# Substitutions in a minibinder against a Nocardiaceae polyketide cyclase/dehydrase

Target sequence: MAKTLRTDESVVINRPLPEVFEYFTDPVHALEWGTNISEYKMLSGAPDQVGSVASLDARVAGAKVHATEEITAYEKNKRIGFASRESKIGYTRELDFDSDGDGATKVTFLQEGETGSGLFKFADAIVQKLYARDVRGNLENAKEILENPNG

Starting binder, 92 residues: PSYEDLLPLQEEVARGRLTQAEFVREISGKASSERIRRRIEQLAREVPEIRSDEEVEAEIDRIIDDNDDLDDEDLLILGMALAILYFIRQNN

Backbone model:
Amino acid sequence: MAKTLRTDESVVINRPLPEVFEYFTDPVHALEWGTNISEYKMLSGAPDQVGSVASLDARVAGAKVHATEEITAYEKNKRIGFASRESKIGYTRELDFDSDGDGATKVTFLQEGETGSGLFKFADAIVQKLYARDVRGNLENAKEILENPNG
Amino acid sequence: PSYEDLLPLQEEVARGRLTQAEFVREISGKASSERIRRRIEQLAREVPEIRSDEEVEAEIDRIIDDNDDLDDEDLLILGMALAILYFIRQNN
């Protein structure tokens, strides 16, 4: 079995769960909070429909990345999951939404990606650490946007 | 310099075709700044004190955490330089 590298980052956003869920799952907002993403668009289906496919362009650890991914799970106000389709490195990705007390939402970003062996495992680990830092920043950016809607 | 520039050097090291000194020269020539070049040379002097994969990972974490002013390409270069220097030492 191939080994995986896991990215597991979370943020607490002091906004109601349905509002937070709608923000994160609407592709219109993808480039607002995902600042390392330069393009995100649906190729087929709808953003709330399992089996739908999207394409994305991003920058990860200084490199341009292109992938297509399929929505593999959608539970309104709970979670959305993805699996890569056309990607140099296979991955799964998930956003989970949990209530964190009155009026707050915990958002968890989980991603598992394939890794190499030998020297390549160190390269993959460095890239994963840089990616995790980007993910933390993106989640904090979404928090700022949602908590400060006028700017 | 970019991550793609490092891939051919990494392959040569993995196949035993580059020495530590050769690697340092090549990657120093690709460094974006004098600061990065000096840090690579410092890593080459420090690597004999690193004794485990866990210590390599800890030092990579410190490189990433302590250099908030470097872009991702420079951080990747520093982290990869450390890892490759460690690999060379472990196989000599």

The site lay mainly on a helical stretch of the target, running from hydrophobic L119, F120, F122, I126 and L130 to charged K129, R133 and D134, with the A61–G62 loop alongside. The binder faced it with helices 1, 4 and 5. All structures and binding outcomes here were computed, not measured.

## Helices 4 and 5 along the target helix

The first variant made E57→D in binder helix 4, where the glutamate only grazed target F122. This was expected to raise affinity for the target. D57 formed a salt bridge with target K129, probably because the shorter side chain placed its carboxylate better. The substitution was kept in the best design so far, on which each new variant was built.

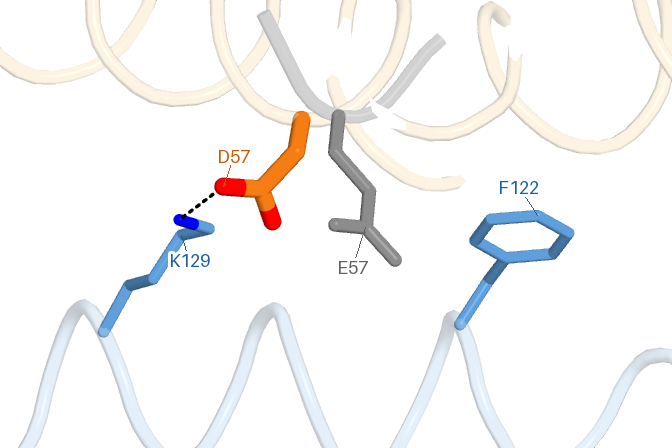
E57→D near target F122 and K129, with the old side chain gray, the new one orange and target residues blue. Dashes in these pictures mark polar contacts in a single prediction; the discussion ignores those that don't recur across predictions.

Next came D61→A/D72→L/G79→M. Binder D61 had a salt bridge with target K129, and G79 lay just within reach of target I126. Binder D72 rested on target A61 and paired with R133, close to the like charge of D134. The variant was predicted to bind far more loosely, and no reliable pose emerged. Removing two salt bridges may have mattered, as may the added bulk at 79.

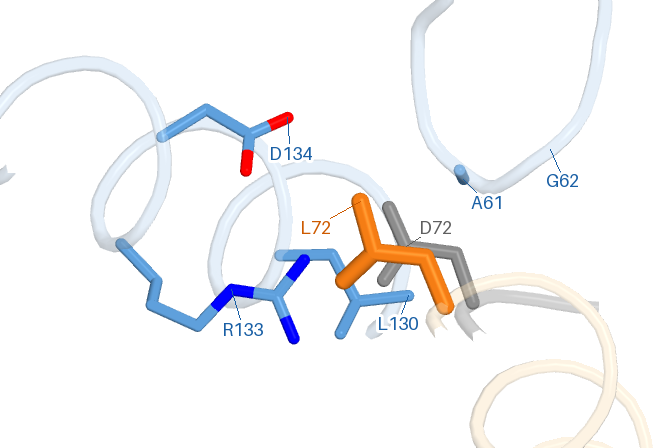
D72→L, laid onto the earlier design's pose, with target A61, G62, L130, R133 and D134.

A83→I enlarged a helix 5 residue that lay against target F122. Predicted binding was about equal to that of the best design so far. I83 also reached target I126, and binder F87 gained contact with F122. There was evidently room for a larger side chain, but filling it brought no clear benefit, and alanine stayed.

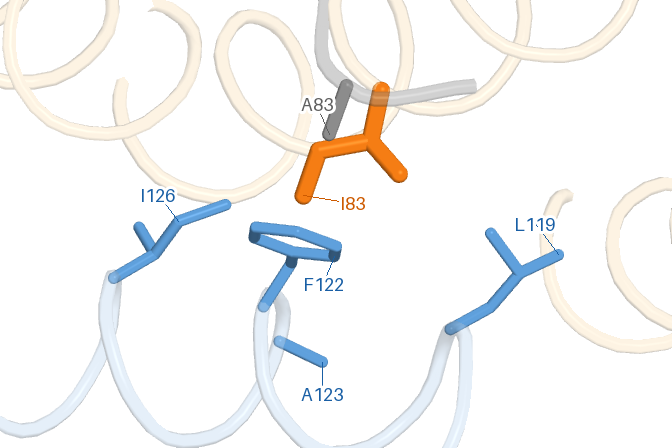
A83→I among target L119, F122, A123 and I126.

D72→E lengthened the acid that touched target A61 and paired with R133. The modelled result was no net effect on binding. E72 lost the salt bridge but hydrogen-bonded to the A61 backbone, still near D134. The new bond may have offset the loss, and the negative charge remained. Aspartate was retained.

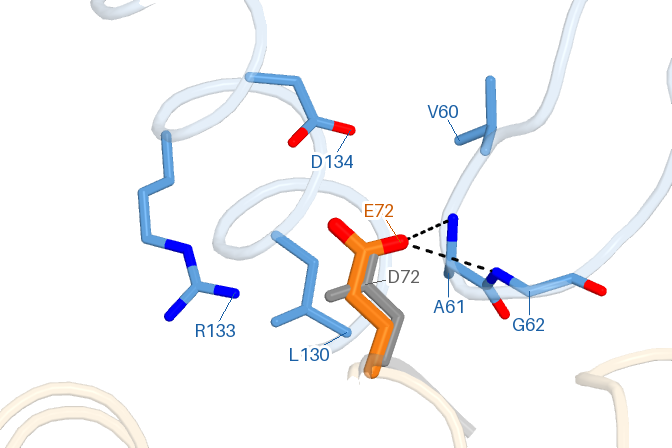
D72→E beside target V60, A61, G62, L130, R133 and D134.

With D61→E, the same lengthening at the binder residue paired with target K129, the design was predicted to bind worse. E61 kept both the packing and the salt bridge, while distant binder Q10 lost touch with target L119. The local contacts did not explain the decline.

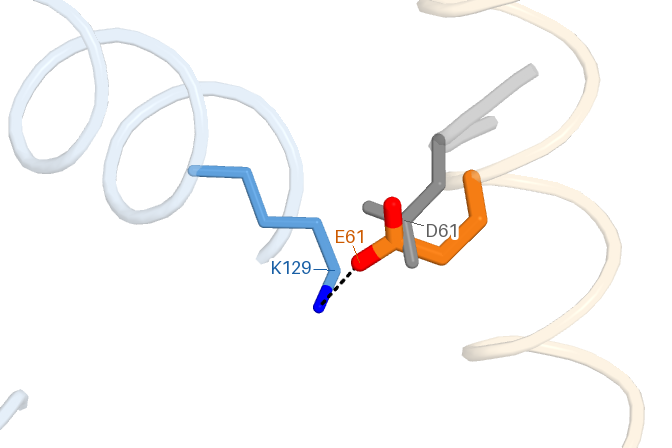
D61→E beside target K129.

D57→I/D72→E/A83→L altered the binder's partners for target K129, R133 and F122, respectively. Together they were a predicted setback, and the complex could not be modelled with confidence. Since E72 alone had been tolerated, suspicion fell on the lost charge at 57 or the leucine at 83, though the combination itself could have been responsible.

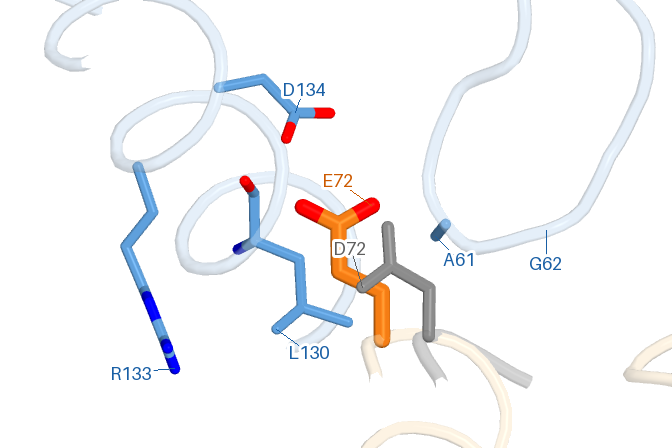
D72→E with target A61, G62, L130, R133 and D134.

## Helix 1 and the contacts around F122 and L130

Q10→E put a charge on a helix 1 residue that lay across target L119 and F120. It was expected to leave affinity intact. E10 touched the same two residues, suggesting that this contact did not depend on the amide. The substitution was not kept.

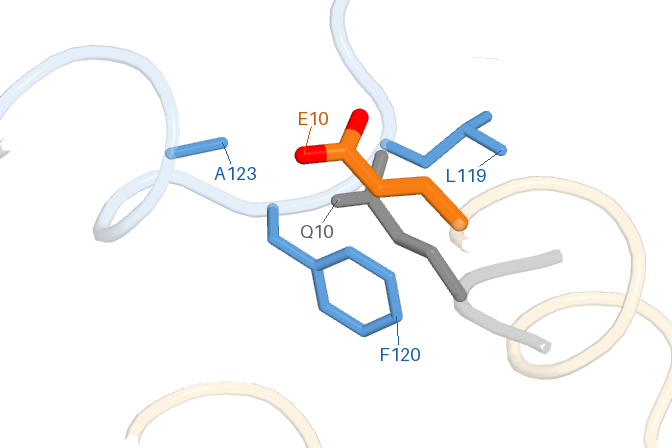
Q10→E near target L119, F120 and A123.

In D53→S/D61→S/L75→M, binder D53 had paired with target K121 and touched F122, D61 had paired with K129, and L75 had leaned on L130. The variant was predicted to bind more loosely and had no dependable pose. Serine cannot replace an acid's attraction to lysine, a plausible cause, although the methionine's effect could not be separated.

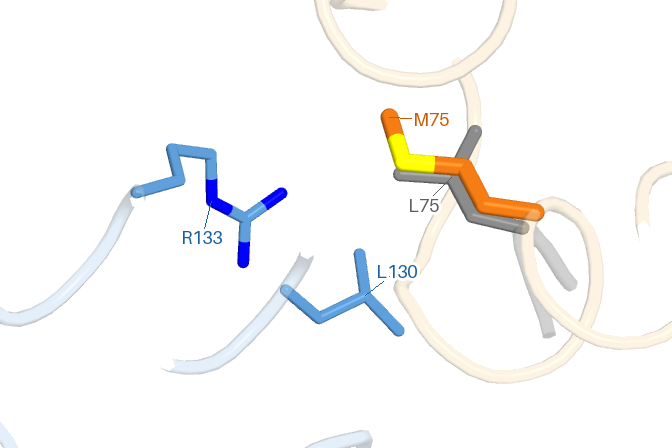
L75→M beside target L130 and R133.

D72→L was then made alone, at the binder residue contacting target A61 and R133. Its computed binding was worse than that of the best design so far, with the pose unresolved. A hydrophobic side chain probably suited this charged corner poorly. The decline was smaller than in the earlier triple containing L72, hinting that D61→A or G79→M had added to that loss.

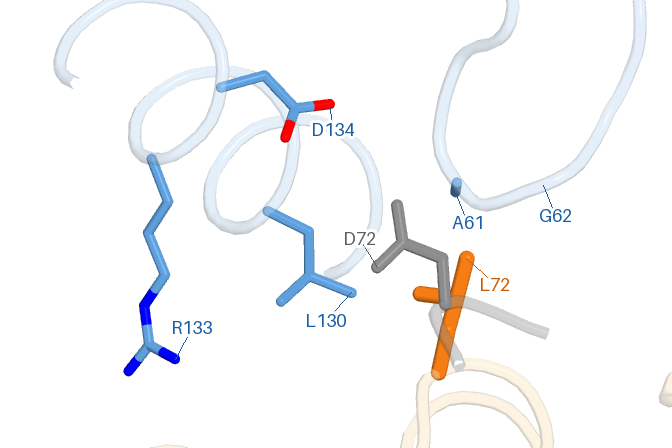
D72→L among target A61, G62, L130, R133 and D134.

I64→R replaced a helix 4 residue nestled against target K129 and L130. What followed was a large predicted impairment, with no trustworthy placement of the binder. Arginine likely disrupted hydrophobic packing while bringing a positive charge close to target K129 and R133.

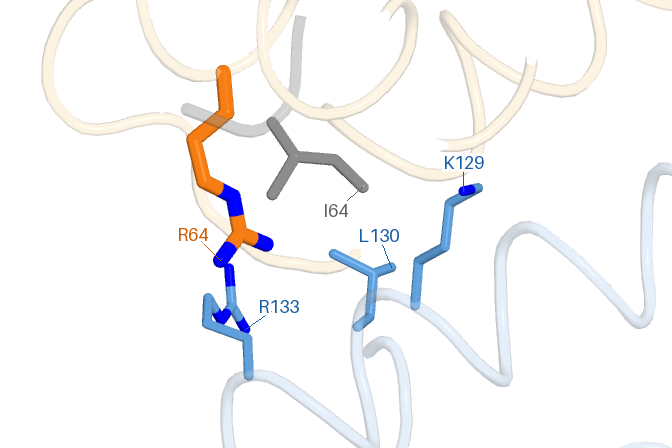
I64→R, laid onto the earlier design's pose, with target K129, L130 and R133.

As for V56→A, which trimmed a binder side chain resting on target F122, the design ended up with weaker predicted binding. Its pose was uncertain, but alanine may have been too small to cover the aromatic ring.

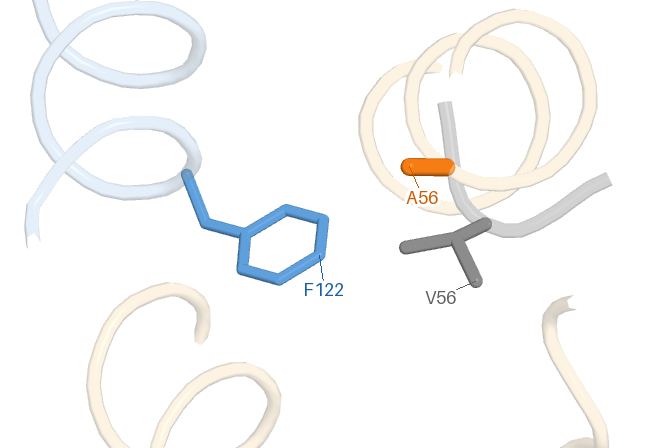
V56→A beside target F122.

Q10→P returned to the binder position over target L119 and F120. It was a neutral change in the prediction and was not adopted. P10 only brushed F120. That even proline, which usually disturbs a helix, was tolerated suggested that Q10 contributed little.

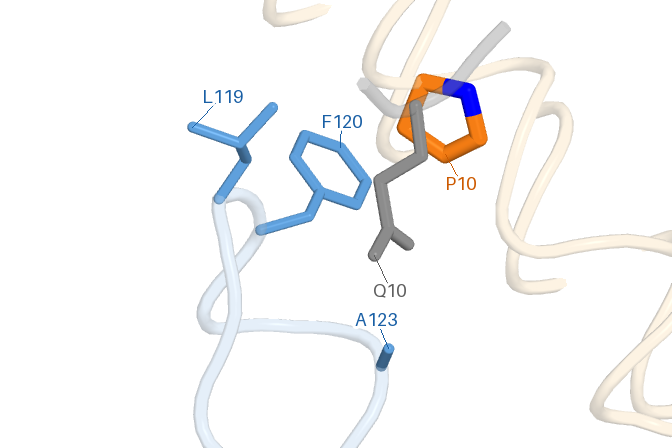
Q10→P near target L119, F120 and A123.

## Helix 5 and its neighbours, from L119 to R133

F87→W enlarged the helix 5 aromatic that sat on target L119. It was expected to raise affinity greatly. W87 lay against target F120, and helix 1 gained contacts too: binder Y3 hydrogen-bonded to target D124 and touched V127, and binder E4 paired with target K88, although Q10 left L119. The broader ring apparently suited this hydrophobic patch and may have reseated the binder. This variant, carrying D57 and W87, became the best design so far.

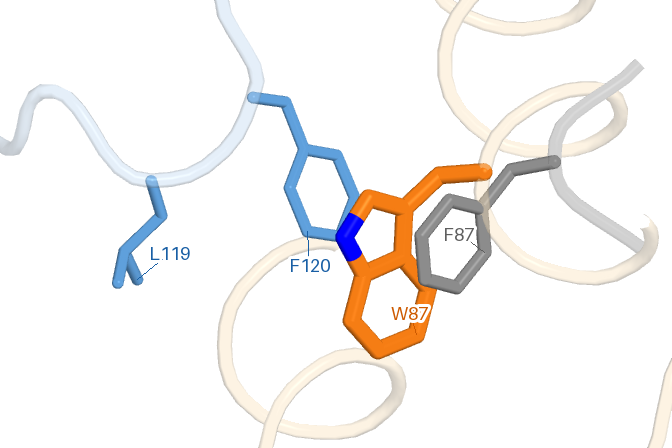
F87→W beside target L119 and F120.

A14→M/D57→A/D72→Q changed a binder residue touching target F120 along with the acids paired with K129 and R133. The variant was predicted to bind much more loosely. M14 lay on target L119, and A57 scarcely reached F122. Q72 touched target A61 and L130 and hydrogen-bonded to their backbones and to D134. Binder D65 picked up K129, but V13, I60 and I64 each lost some packing. The new polar contacts seemingly could not make up for two missing acids and the altered fit, though no single cause was isolated.

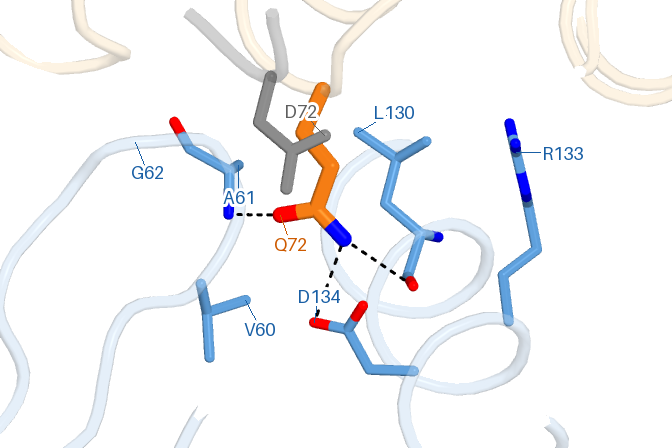
D72→Q with target V60, A61, G62, L130, R133 and D134.

D72→N removed the charge from the binder's partner for target R133 while preserving its size. Computed binding fell below that of the best design so far. N72 touched target A61 and L130 and hydrogen-bonded to D134, but the salt bridge was gone. Elsewhere, binder Q10, L76 and W87 gained packing while V13, A14 and I60 lost some. Attraction to R133 appeared to be worth more than relief from repulsion by D134.

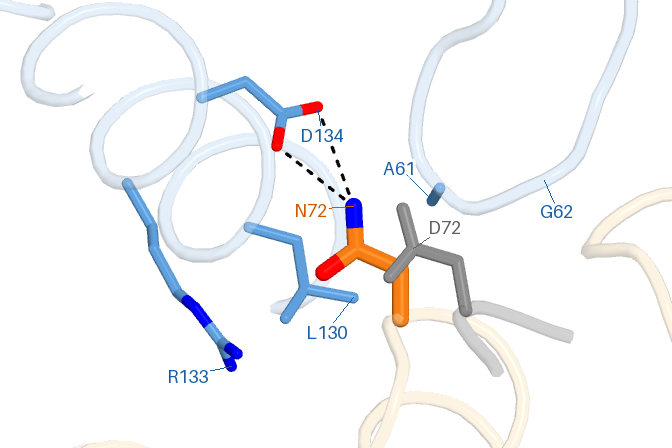
D72→N among target A61, G62, L130, R133 and D134.

The binder was next changed by V56→Y/D57→F/W87→V, at residues contacting target F122, K129 and F120, respectively. The predicted consequence was impaired binding. Y56 stayed on F122, F57 spread over target F122, A125 and K129, and V87 touched L119. Despite some added packing elsewhere, the D57 salt bridge disappeared, as did the Y3 and E4 contacts that had arrived with W87. This fitted a role for the tryptophan in seating helix 1, without separating the three substitutions.

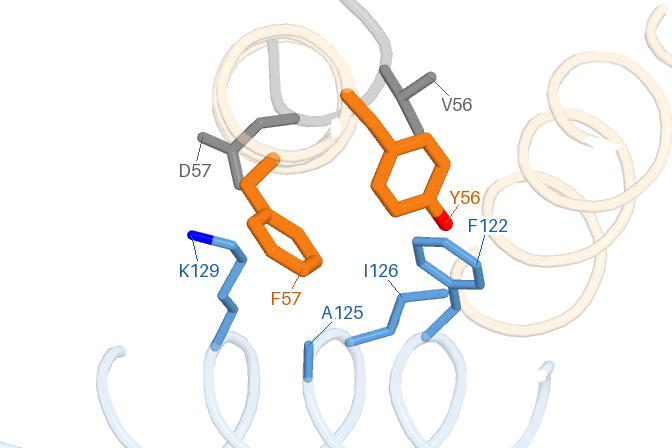
V56→Y and D57→F with target F122, A125, I126 and K129.

## Contacts at L119–F120, I126 and the A61 loop

In L7→R/Q10→L/I60→L, binder L7 had no persistent target contact, Q10 had touched target F120 and hydrogen-bonded to S117, and I60 had lain against target F122, I126 and K129. The design ended up with better predicted binding. R7 just grazed F120, L10 covered L119 and F120, and L60 met A125, I126 and K129. Binder V13 and I84 gained target L119, and Y3 gained A123. In exchange, V13 and A14 left F120, and binder D53 lost its salt bridge with K121. Better hydrophobic coverage around L119 was a plausible reason, but the credit belonged to the set, and all three were carried forward.

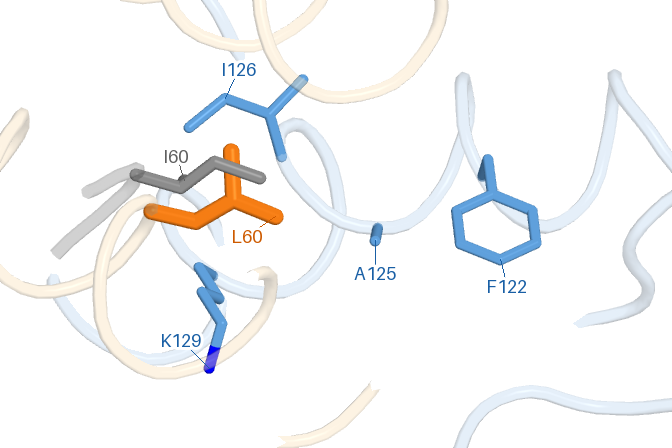
I60→L among target F122, A125, I126 and K129.

D72→S shortened and neutralized the binder residue that touched target A61 and paired with R133. It was a predicted setback. S72 kept only the A61 contact, and binder L60 lost target A125. As with leucine and asparagine, the missing negative charge was the likely cause.

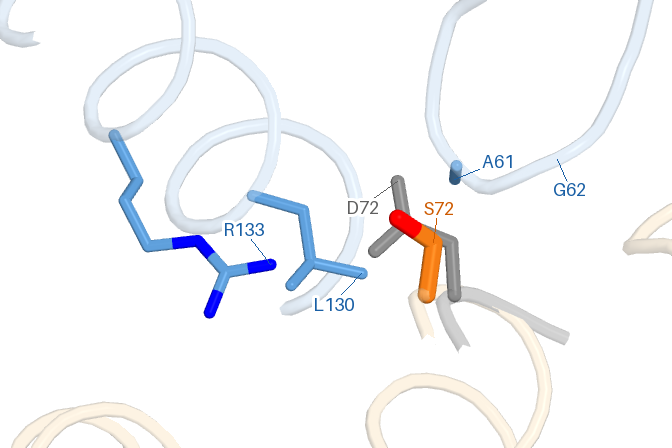
D72→S beside target A61, G62, L130 and R133.

## What the target wants from a binder

The best design overall carried L7→R/Q10→L/E57→D/I60→L/F87→W. It had a confidently modelled interface and was predicted to bind far better than the starting binder.

Its sequence: PSYEDLRPLLEEVARGRLTQAEFVREISGKASSERIRRRIEQLAREVPEIRSDEEVDAELDRIIDDNDDLDDEDLLILGMALAILYWIRQNN

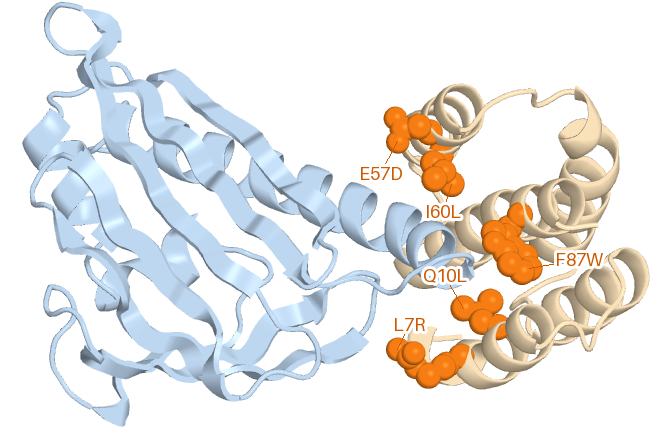
The whole final complex, with the target pale blue, the binder pale orange and side chains that differ from the start as orange spheres.

The predictions favored broad hydrophobic coverage of target L119, F120 and F122. Tryptophan at binder position 87 gave the largest gain from a single substitution, and in the final model it lay on L119 and F122. Binder L10, V13, A83, I84 and Y86 shared this patch, while Y3 hydrogen-bonded to target D124. Further along, binder L60, I64 and L75 covered target I126 and L130. Position 56 did better with valine than alanine, whereas positions 10 and 83 tolerated some variation.

Opposite the target's positive charges, the predictions favored acids: aspartate rather than glutamate at binder positions 57 and 61, facing K129, and either acid at 72, near R133. They argued against a neutral residue at 72, arginine at 64 and shrinking V56. Every variant that removed the charge at 57 or 61 also had weaker predicted binding, although always in company with other substitutions.